Client: How does a small helical binder grip a surface where greasy side chains lie among polar and charged ones? My target is peptide deformylase from the Microgenomates group, and my minibinder has 67 residues.

Target sequence: MLKIVTTPNSILTTATKKVEQFDDSLNKLVKEMERVLSAQVNPQGVGLAAPQVGKNLSVFVIKPTPDAKTETFINPRIINFEAGNPEGSEKHAANPQGSEVKKKKKHRLEGCLSIPKIWGSIKRAKKVLFEFKDLNGKAHKKWFSGFKATIIQHEIDHLQGILFTQRALEQNSQLYEEKEGKLKKLLTK

Starting binder: MSKLDKRYKNYGELRKFKEKFEKTGEAKEFFAPLELIARLLGMDVKKSKPSKKSVKKLIKKIDKFLN

Modelled complex:
């Protein structure tokens, strides 16, 4: 089973290459990524990009809930978006990368499987118009909203070598470190 | 705002530490927060002791990474 790459590692801050061959090796990679993502509990995994398993390819998978089927996105591109935060539901106020933090504070925090113990509140577009290919190379163009829109934006950032912590610093958003079951503010505002 | 602002939109934390270091030259107090910023950016930051040289080098690496 592929291992999750954690920071520091240059693959996580390098833009990915597009998939040009929709072949058995791609199918195998996606199957392995689905296995790795589904195995992430405590915190729960909800999204995984290929750089996070050491592969410099424009591929990610999402699994918004433990019971959801994994969805695969290849050579993705955001075409358009509505500014603002995704829908304010607390139902899936969890890490798009598969970390869900049960919270005293009840606000939406993102985390990343490649940046353990770090959480932050990141402004994301409310809806995204998203173009991508499936495993057969068929093109799709769909609007996504809510928690899926948050996950998708997080994962496509990975494909561009952008970490959620970089977004947090850019937005002057508060980051937290999880220590002994508590969240400690980083770079106090 | 300032000449530095043209290069570092939305990098208020980094700008604050650079400006304060330039004014005071006090490496010890500014190295730790700069190192944390570099790590949060995903950069490979080697363990080193605070010094004016190491702070300048770290600032340079962060600037290069962001540009």
């Amino acid at each position: 089973m592929l291992k999750i790459v954690t920071t520091p590692n240059s693959i996580l801050t390098t833009a990915t290459k597009k998939v040009e061959q929709f072949d058995d090796s791609l199918n195998k990679l996606v199957k392995e990524m689905e296995r790795v993502l589904s195995a992430q509990v405590n915190p729960q995994g909800v999204g995984l990009a290929a750089p996070q398993v050491g592969k410099n390819l424009s591929v990610f998978v999402i699994k918004p809930t433990p019971d959801a089927k994994t969805e695969t996105f290849i050579n993705p591109r955001i075409i358009n978006f509505e500014a603002g935060n995704p829908e304010g539901s607390e139902k899936h106020a969890a890490n798009p990368q598969g970390s869900e933090v049960k919270k005293k504070k009840k606000h939406r925090l993102e985390g990343c499987l490649s940046i353990p113990k770090i959480w932050g509140s990141i402004k994301r577009a409310k809806k995204v118009l998203f173009e991508f290919k499936d495993l057969n190379g068929k093109a799709h163009k769909k609007w996504f909203s809510g928690f899926k829109a948050t996950i998708i934006q997080h994962e496509i950032d990975h494909l561009q070598g952008i970490l959620f912590t970089q977004r947090a610093l850019e937005q002057n958003s508060q980051l937290y470190e999880e220590k002994e079951g508590k969240l400690k503010k980083l770079l106090t505002k | 705002m300032s000449k530095l602002d043209k290069r570092y939109k939305n990098y208020g934390e980094l700008r604050k530490f650079k400006e304060k270091f330039e004014k005071t030259g006090e490496a010890k107090e500014f190295f730790a927060p700069l190192e944390l910023i570099a790590r949060l950016l995903g950069m490979d930051v080697k363990k080193s002791k605070p010094s004016k040289k190491s702070v300048k080098k770290l600032i340079k690496k962060i600037d290069k990474f962001l540009n």

Consultant: It has to cover nonpolar surface while leaving polar groups with water or a partner. All structures and outcomes here are computed, not measured, with each change judged by how a predicted interface responds.

Client: Does L40V reduce predicted binding to the target?

Consultant: No, predicted binding holds, and the start remains the running best. Binder Leu40, in helix 3, rests against target Thr165 and Leu175, with a backbone hydrogen bond to Thr165. Valine keeps that bond and, as the binder shifts, trades Leu175 for target Ile115 and Ile118. Gains and losses seem to balance.

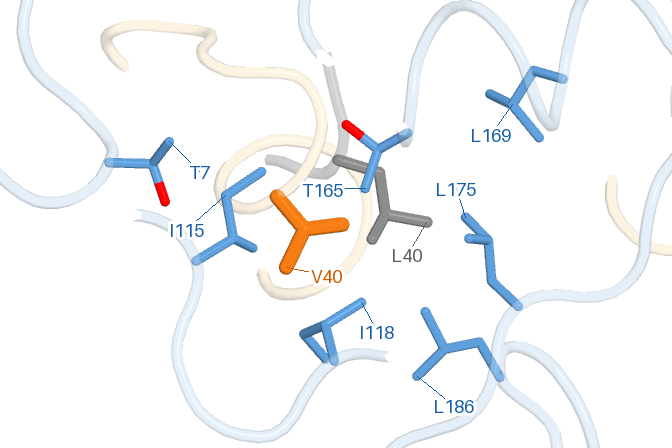
L40V near target Ile115, Ile118, Thr165 and Leu175, with the old side chain gray, the new one orange and target residues blue. Here and below, any dashes link polar atoms that lie close in one sampled model; the text counts only contacts that most of the models share.

Client: Would the L40M mutant be expected to bind less well than the running best?

Consultant: Yes, less well. Leucine's contacts with target Thr165 and Leu175 give way to an uncertain placement. Methionine is also nonpolar, so its longer, more flexible shape may be the difficulty.

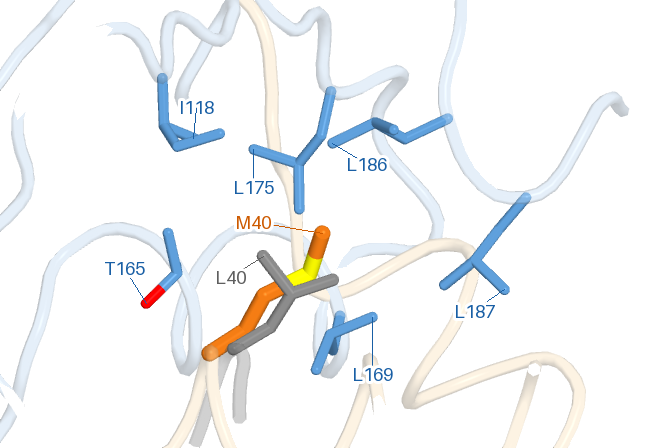
L40M laid onto the earlier design's pose, near target Thr165, Leu169 and Leu175.

Client: Does G42L leave binding intact?

Consultant: No, it impairs predicted binding. Binder Gly42, in a loop, only grazes target residues including Thr7, Thr13 and Leu163. With leucine, no reliable arrangement emerges; perhaps the loop needs glycine's small size or backbone freedom.

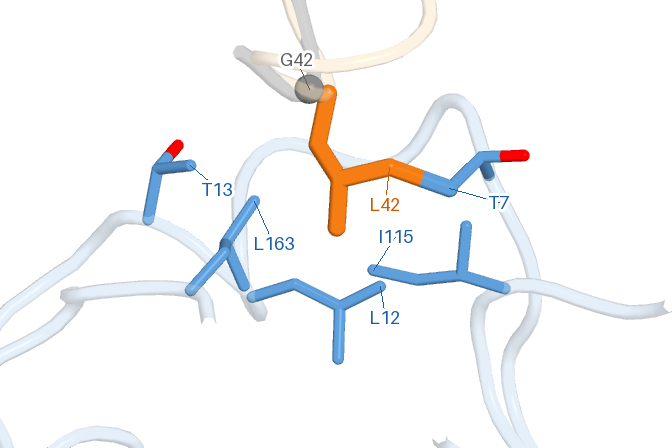
G42L near target Thr7, Thr13 and Leu163.

Client: Is the N10H mutant an upgrade or a downgrade?

Consultant: A predicted downgrade. The binder's loop residue Asn10 lies against target Glu170, whereas the histidine mutant cannot be placed with confidence. The ring may fit less easily than the small amide.

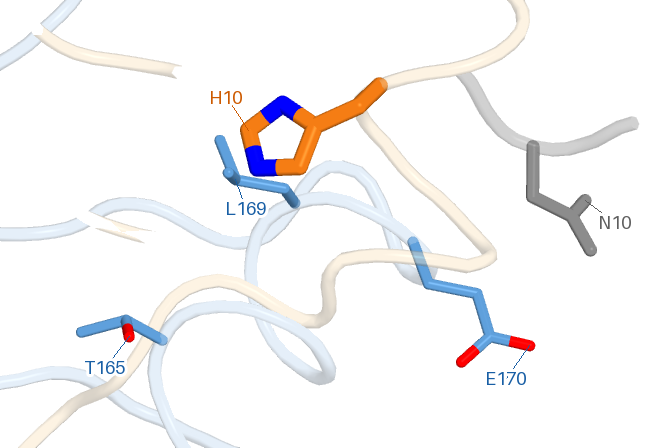
N10H laid onto the earlier design's pose, near target Leu169 and Glu170.

Client: What is the expected outcome of G12P relative to the running best?

Consultant: Likely much improved, and it becomes the running best. Binder Gly12, in helix 2, has no lasting contact, while proline meets target Asn172. Binder Ile37 also gains target Leu169, though binder Asn10 leaves Glu170. Proline offers a nonpolar ring and restricts the backbone, which may steady the start of this helix.

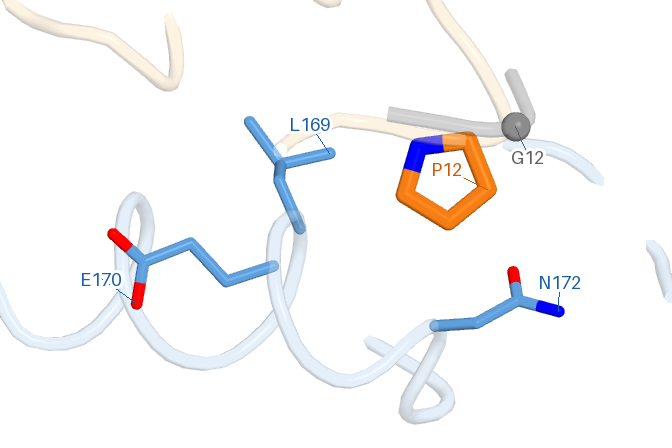
G12P near target Leu169, Glu170 and Asn172.

Client: Does adding E13D reduce binding?

Consultant: No, it increases predicted binding and joins G12P in the running best. Binder Glu13, in helix 2, forms a salt bridge with target Lys189. Aspartate preserves it and also touches target Leu187, although binder Ile37 loses Leu169. The shorter side chain may hold the same charge in a snugger fit.

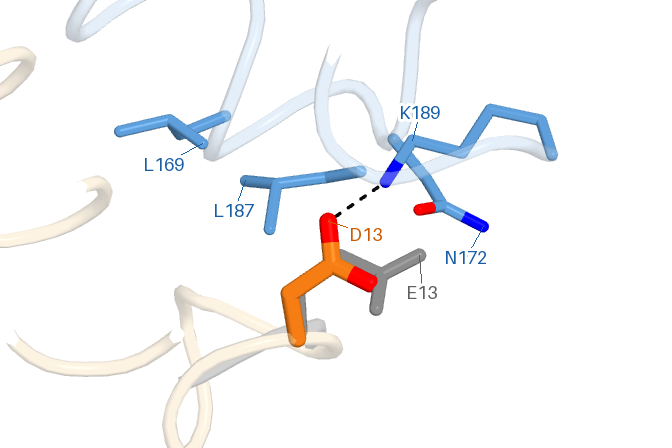
E13D near target Leu187 and Lys189.

Client: Would the M43Y mutant bind less well than this running best?

Consultant: Yes, far less well in the prediction. The binder's loop residue Met43 just brushes target Pro8. Tyrosine reaches target Thr13, but the binder shifts, separating its Pro12 from Asn172 and breaking its Asp13 bridge to Lys189. New hydrogen bonds from binder Tyr11 apparently cannot compensate.

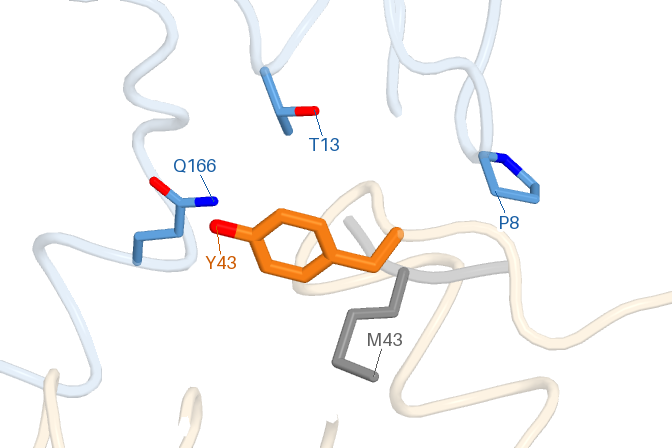
M43Y near target Pro8, Thr13 and Gln166.

Client: Does L41Y leave binding intact?

Consultant: No, it severely impairs modelled binding. Binder Leu41, in helix 3, sits against target Leu169 and makes a backbone hydrogen bond to Gln166. The tyrosine mutant finds no convincing position, possibly because the ring is too bulky.

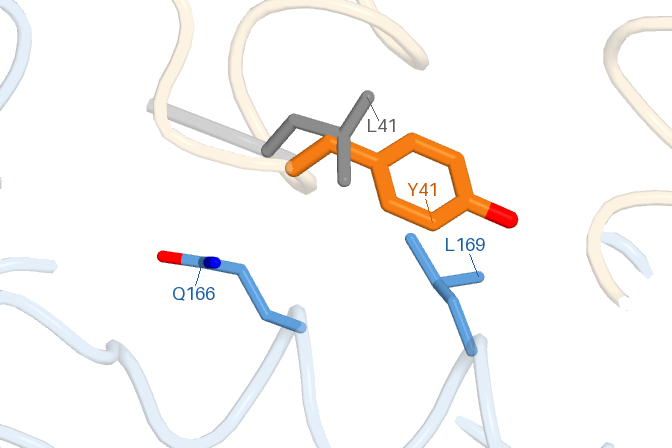
L41Y near target Gln166 and Leu169.

Client: Is L41F an upgrade or a downgrade?

Consultant: A large predicted downgrade. Phenylalanine keeps leucine's contacts and adds target Thr165 and Leu187, but the binder moves, losing its Pro12 contact and Asp13 salt bridge. Accommodating the ring seems to cost more elsewhere than it gains locally.

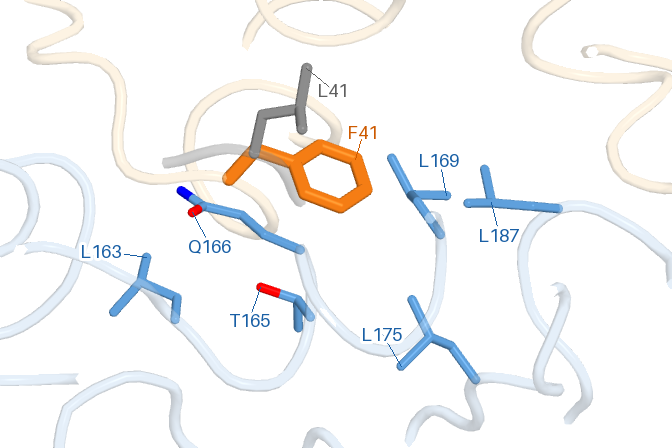
L41F near target Thr165, Gln166, Leu169 and Leu187.

Client: What should I expect from D44W against the running best?

Consultant: Binding is likely much impaired. The binder's loop residue Asp44 leans on target Pro8; with tryptophan, the binding arrangement is unresolved. Aromatic rings can stack on proline, but this loop may need a small or polar residue.

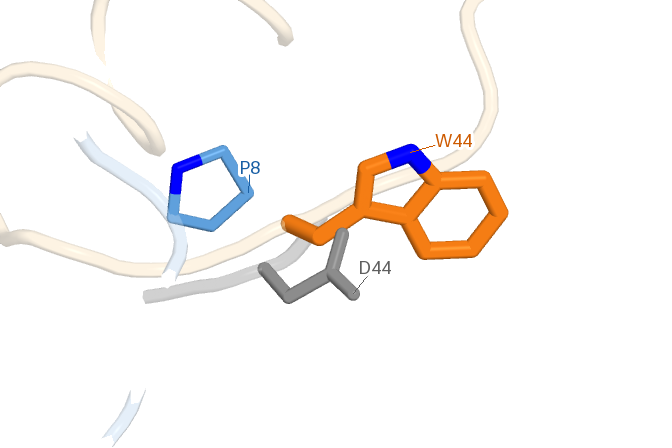
D44W near target Pro8.

Client: Does L41K reduce binding?

Consultant: Yes, predicted binding falls sharply. Binder Leu41 covers target Leu169, while the lysine mutant has no dependable placement. Putting a charge against that nonpolar side chain is probably costly.

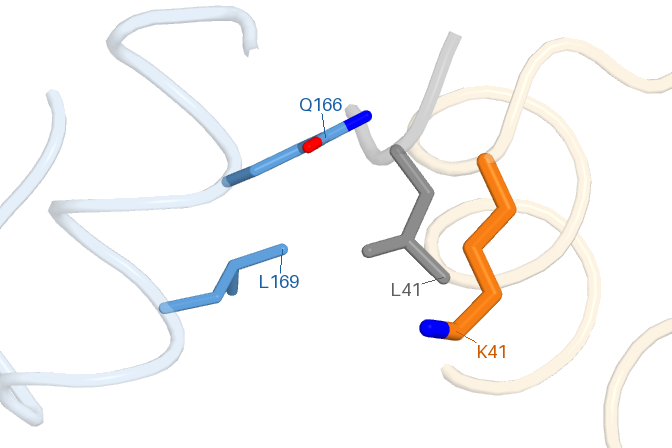
L41K laid onto the earlier design's pose, near target Gln166 and Leu169.

Client: Would the F17V mutant bind less well than the running best?

Consultant: Yes, it is predicted to bind far less well. Binder Phe17, in helix 2, contacts target Leu187, whereas valine meets Lys189. Binder Asp13 and Leu36 lose Leu187 too, suggesting that the large ring holds together a cluster around that leucine.

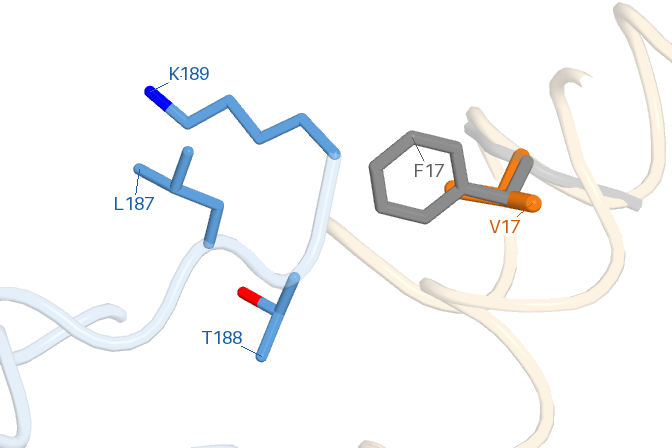
F17V near target Leu187, Thr188 and Lys189.

Client: Does L40K leave binding intact?

Consultant: No, it greatly impairs computed binding. In the running best, binder Leu40 nestles among target Thr165, Leu169 and Leu175. Lysine leaves the docking uncertain, plausibly because its charge would shed water in a largely nonpolar spot.

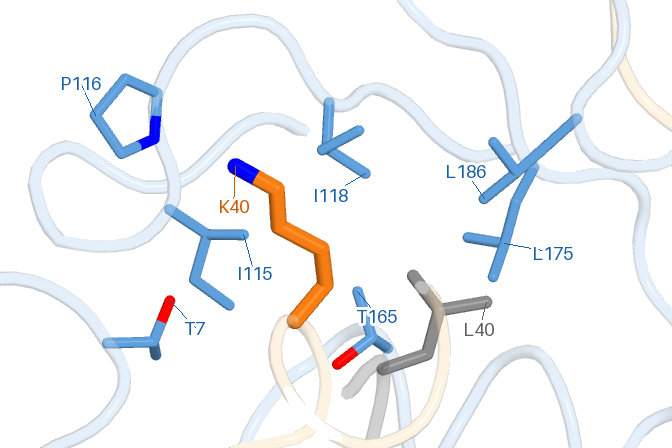
L40K near target Ile118, Thr165 and Leu175.

Client: Is the L41T mutant an upgrade or a downgrade?

Consultant: A steep downgrade, as modelled. Threonine retains the backbone hydrogen bond to target Gln166 but loses Leu169, and the shifted binder gives up its Pro12 contact and Asp13 salt bridge. Threonine is probably too short and polar to replace leucine.

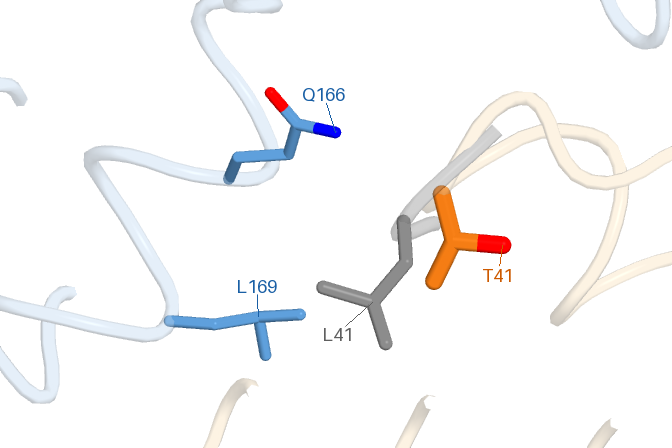
L41T near target Gln166 and Leu169.

Client: How is I37Y expected to compare with the running best?

Consultant: Likely far worse. Binder Ile37, in helix 3, touches target Leu187. Tyrosine keeps that contact and adds target Leu169, but binder Asp13 and Phe17 come off Leu187, and binder Pro12 off Asn172. The ring may crowd helix 2 away.

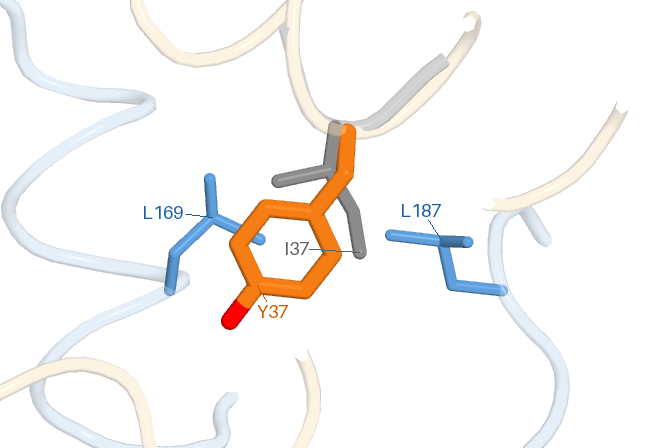
I37Y near target Leu169 and Leu187.

Client: Does F65L reduce binding?

Consultant: Yes, it greatly reduces predicted binding. Binder Phe65, in helix 4, rests on target Thr13, while leucine makes no persistent contact. The binder shifts and loses links to target Glu170, Asn172 and Lys189, so the ring's reach may help set its orientation.

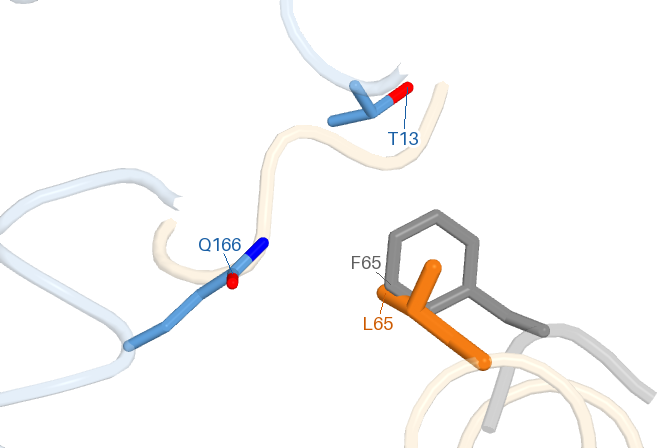
F65L near target Thr13 and Gln166.

Client: Which design is best overall?

Consultant: The one carrying G12P and E13D, which has a confidently modelled interface and is predicted to bind far better than the start.

Final binder: MSKLDKRYKNYPDLRKFKEKFEKTGEAKEFFAPLELIARLLGMDVKKSKPSKKSVKKLIKKIDKFLN

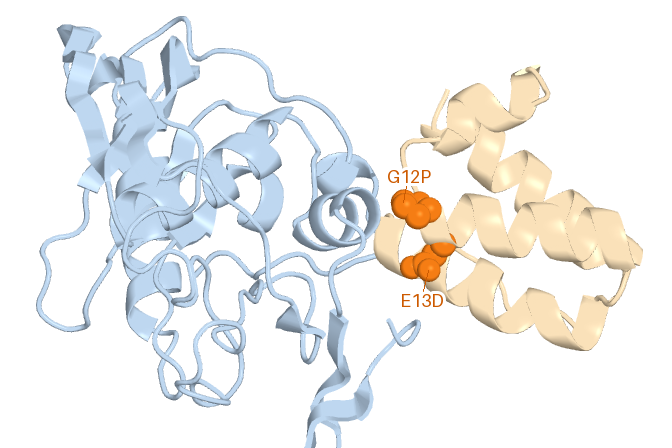
The whole final complex, with the target pale blue, the binder pale orange and the G12P and E13D side chains as orange spheres.

Client: So what does this target want from a binder?

Consultant: The predictions favor a closely fitted nonpolar center. Binder Phe17, Leu36 and Ile37 gather around target Leu187, while binder Leu40 and Leu41 cover target Leu169 and make backbone hydrogen bonds to Thr165 and Gln166. Position 40 accepts leucine or valine, both branched and nonpolar, better than methionine or lysine. At 41, leucine outperforms the aromatic, charged and small polar alternatives tried.

Around that center, they favor binder Pro12 against target Asn172 and a short acidic side chain at 13 paired with target Lys189. Binder Tyr11 hydrogen bonds to target Glu170, though no mutant tests its importance. Binder Asp44 and Phe65 extend the interface to target Pro8 and Thr13.

They disfavor shrinking the binder's phenylalanines at 17 and 65, putting lysine in the center, and adding bulk at 10, 37 or 41 through 44. An extra local contact can be a poor trade when helix 2 loses its hold on the target.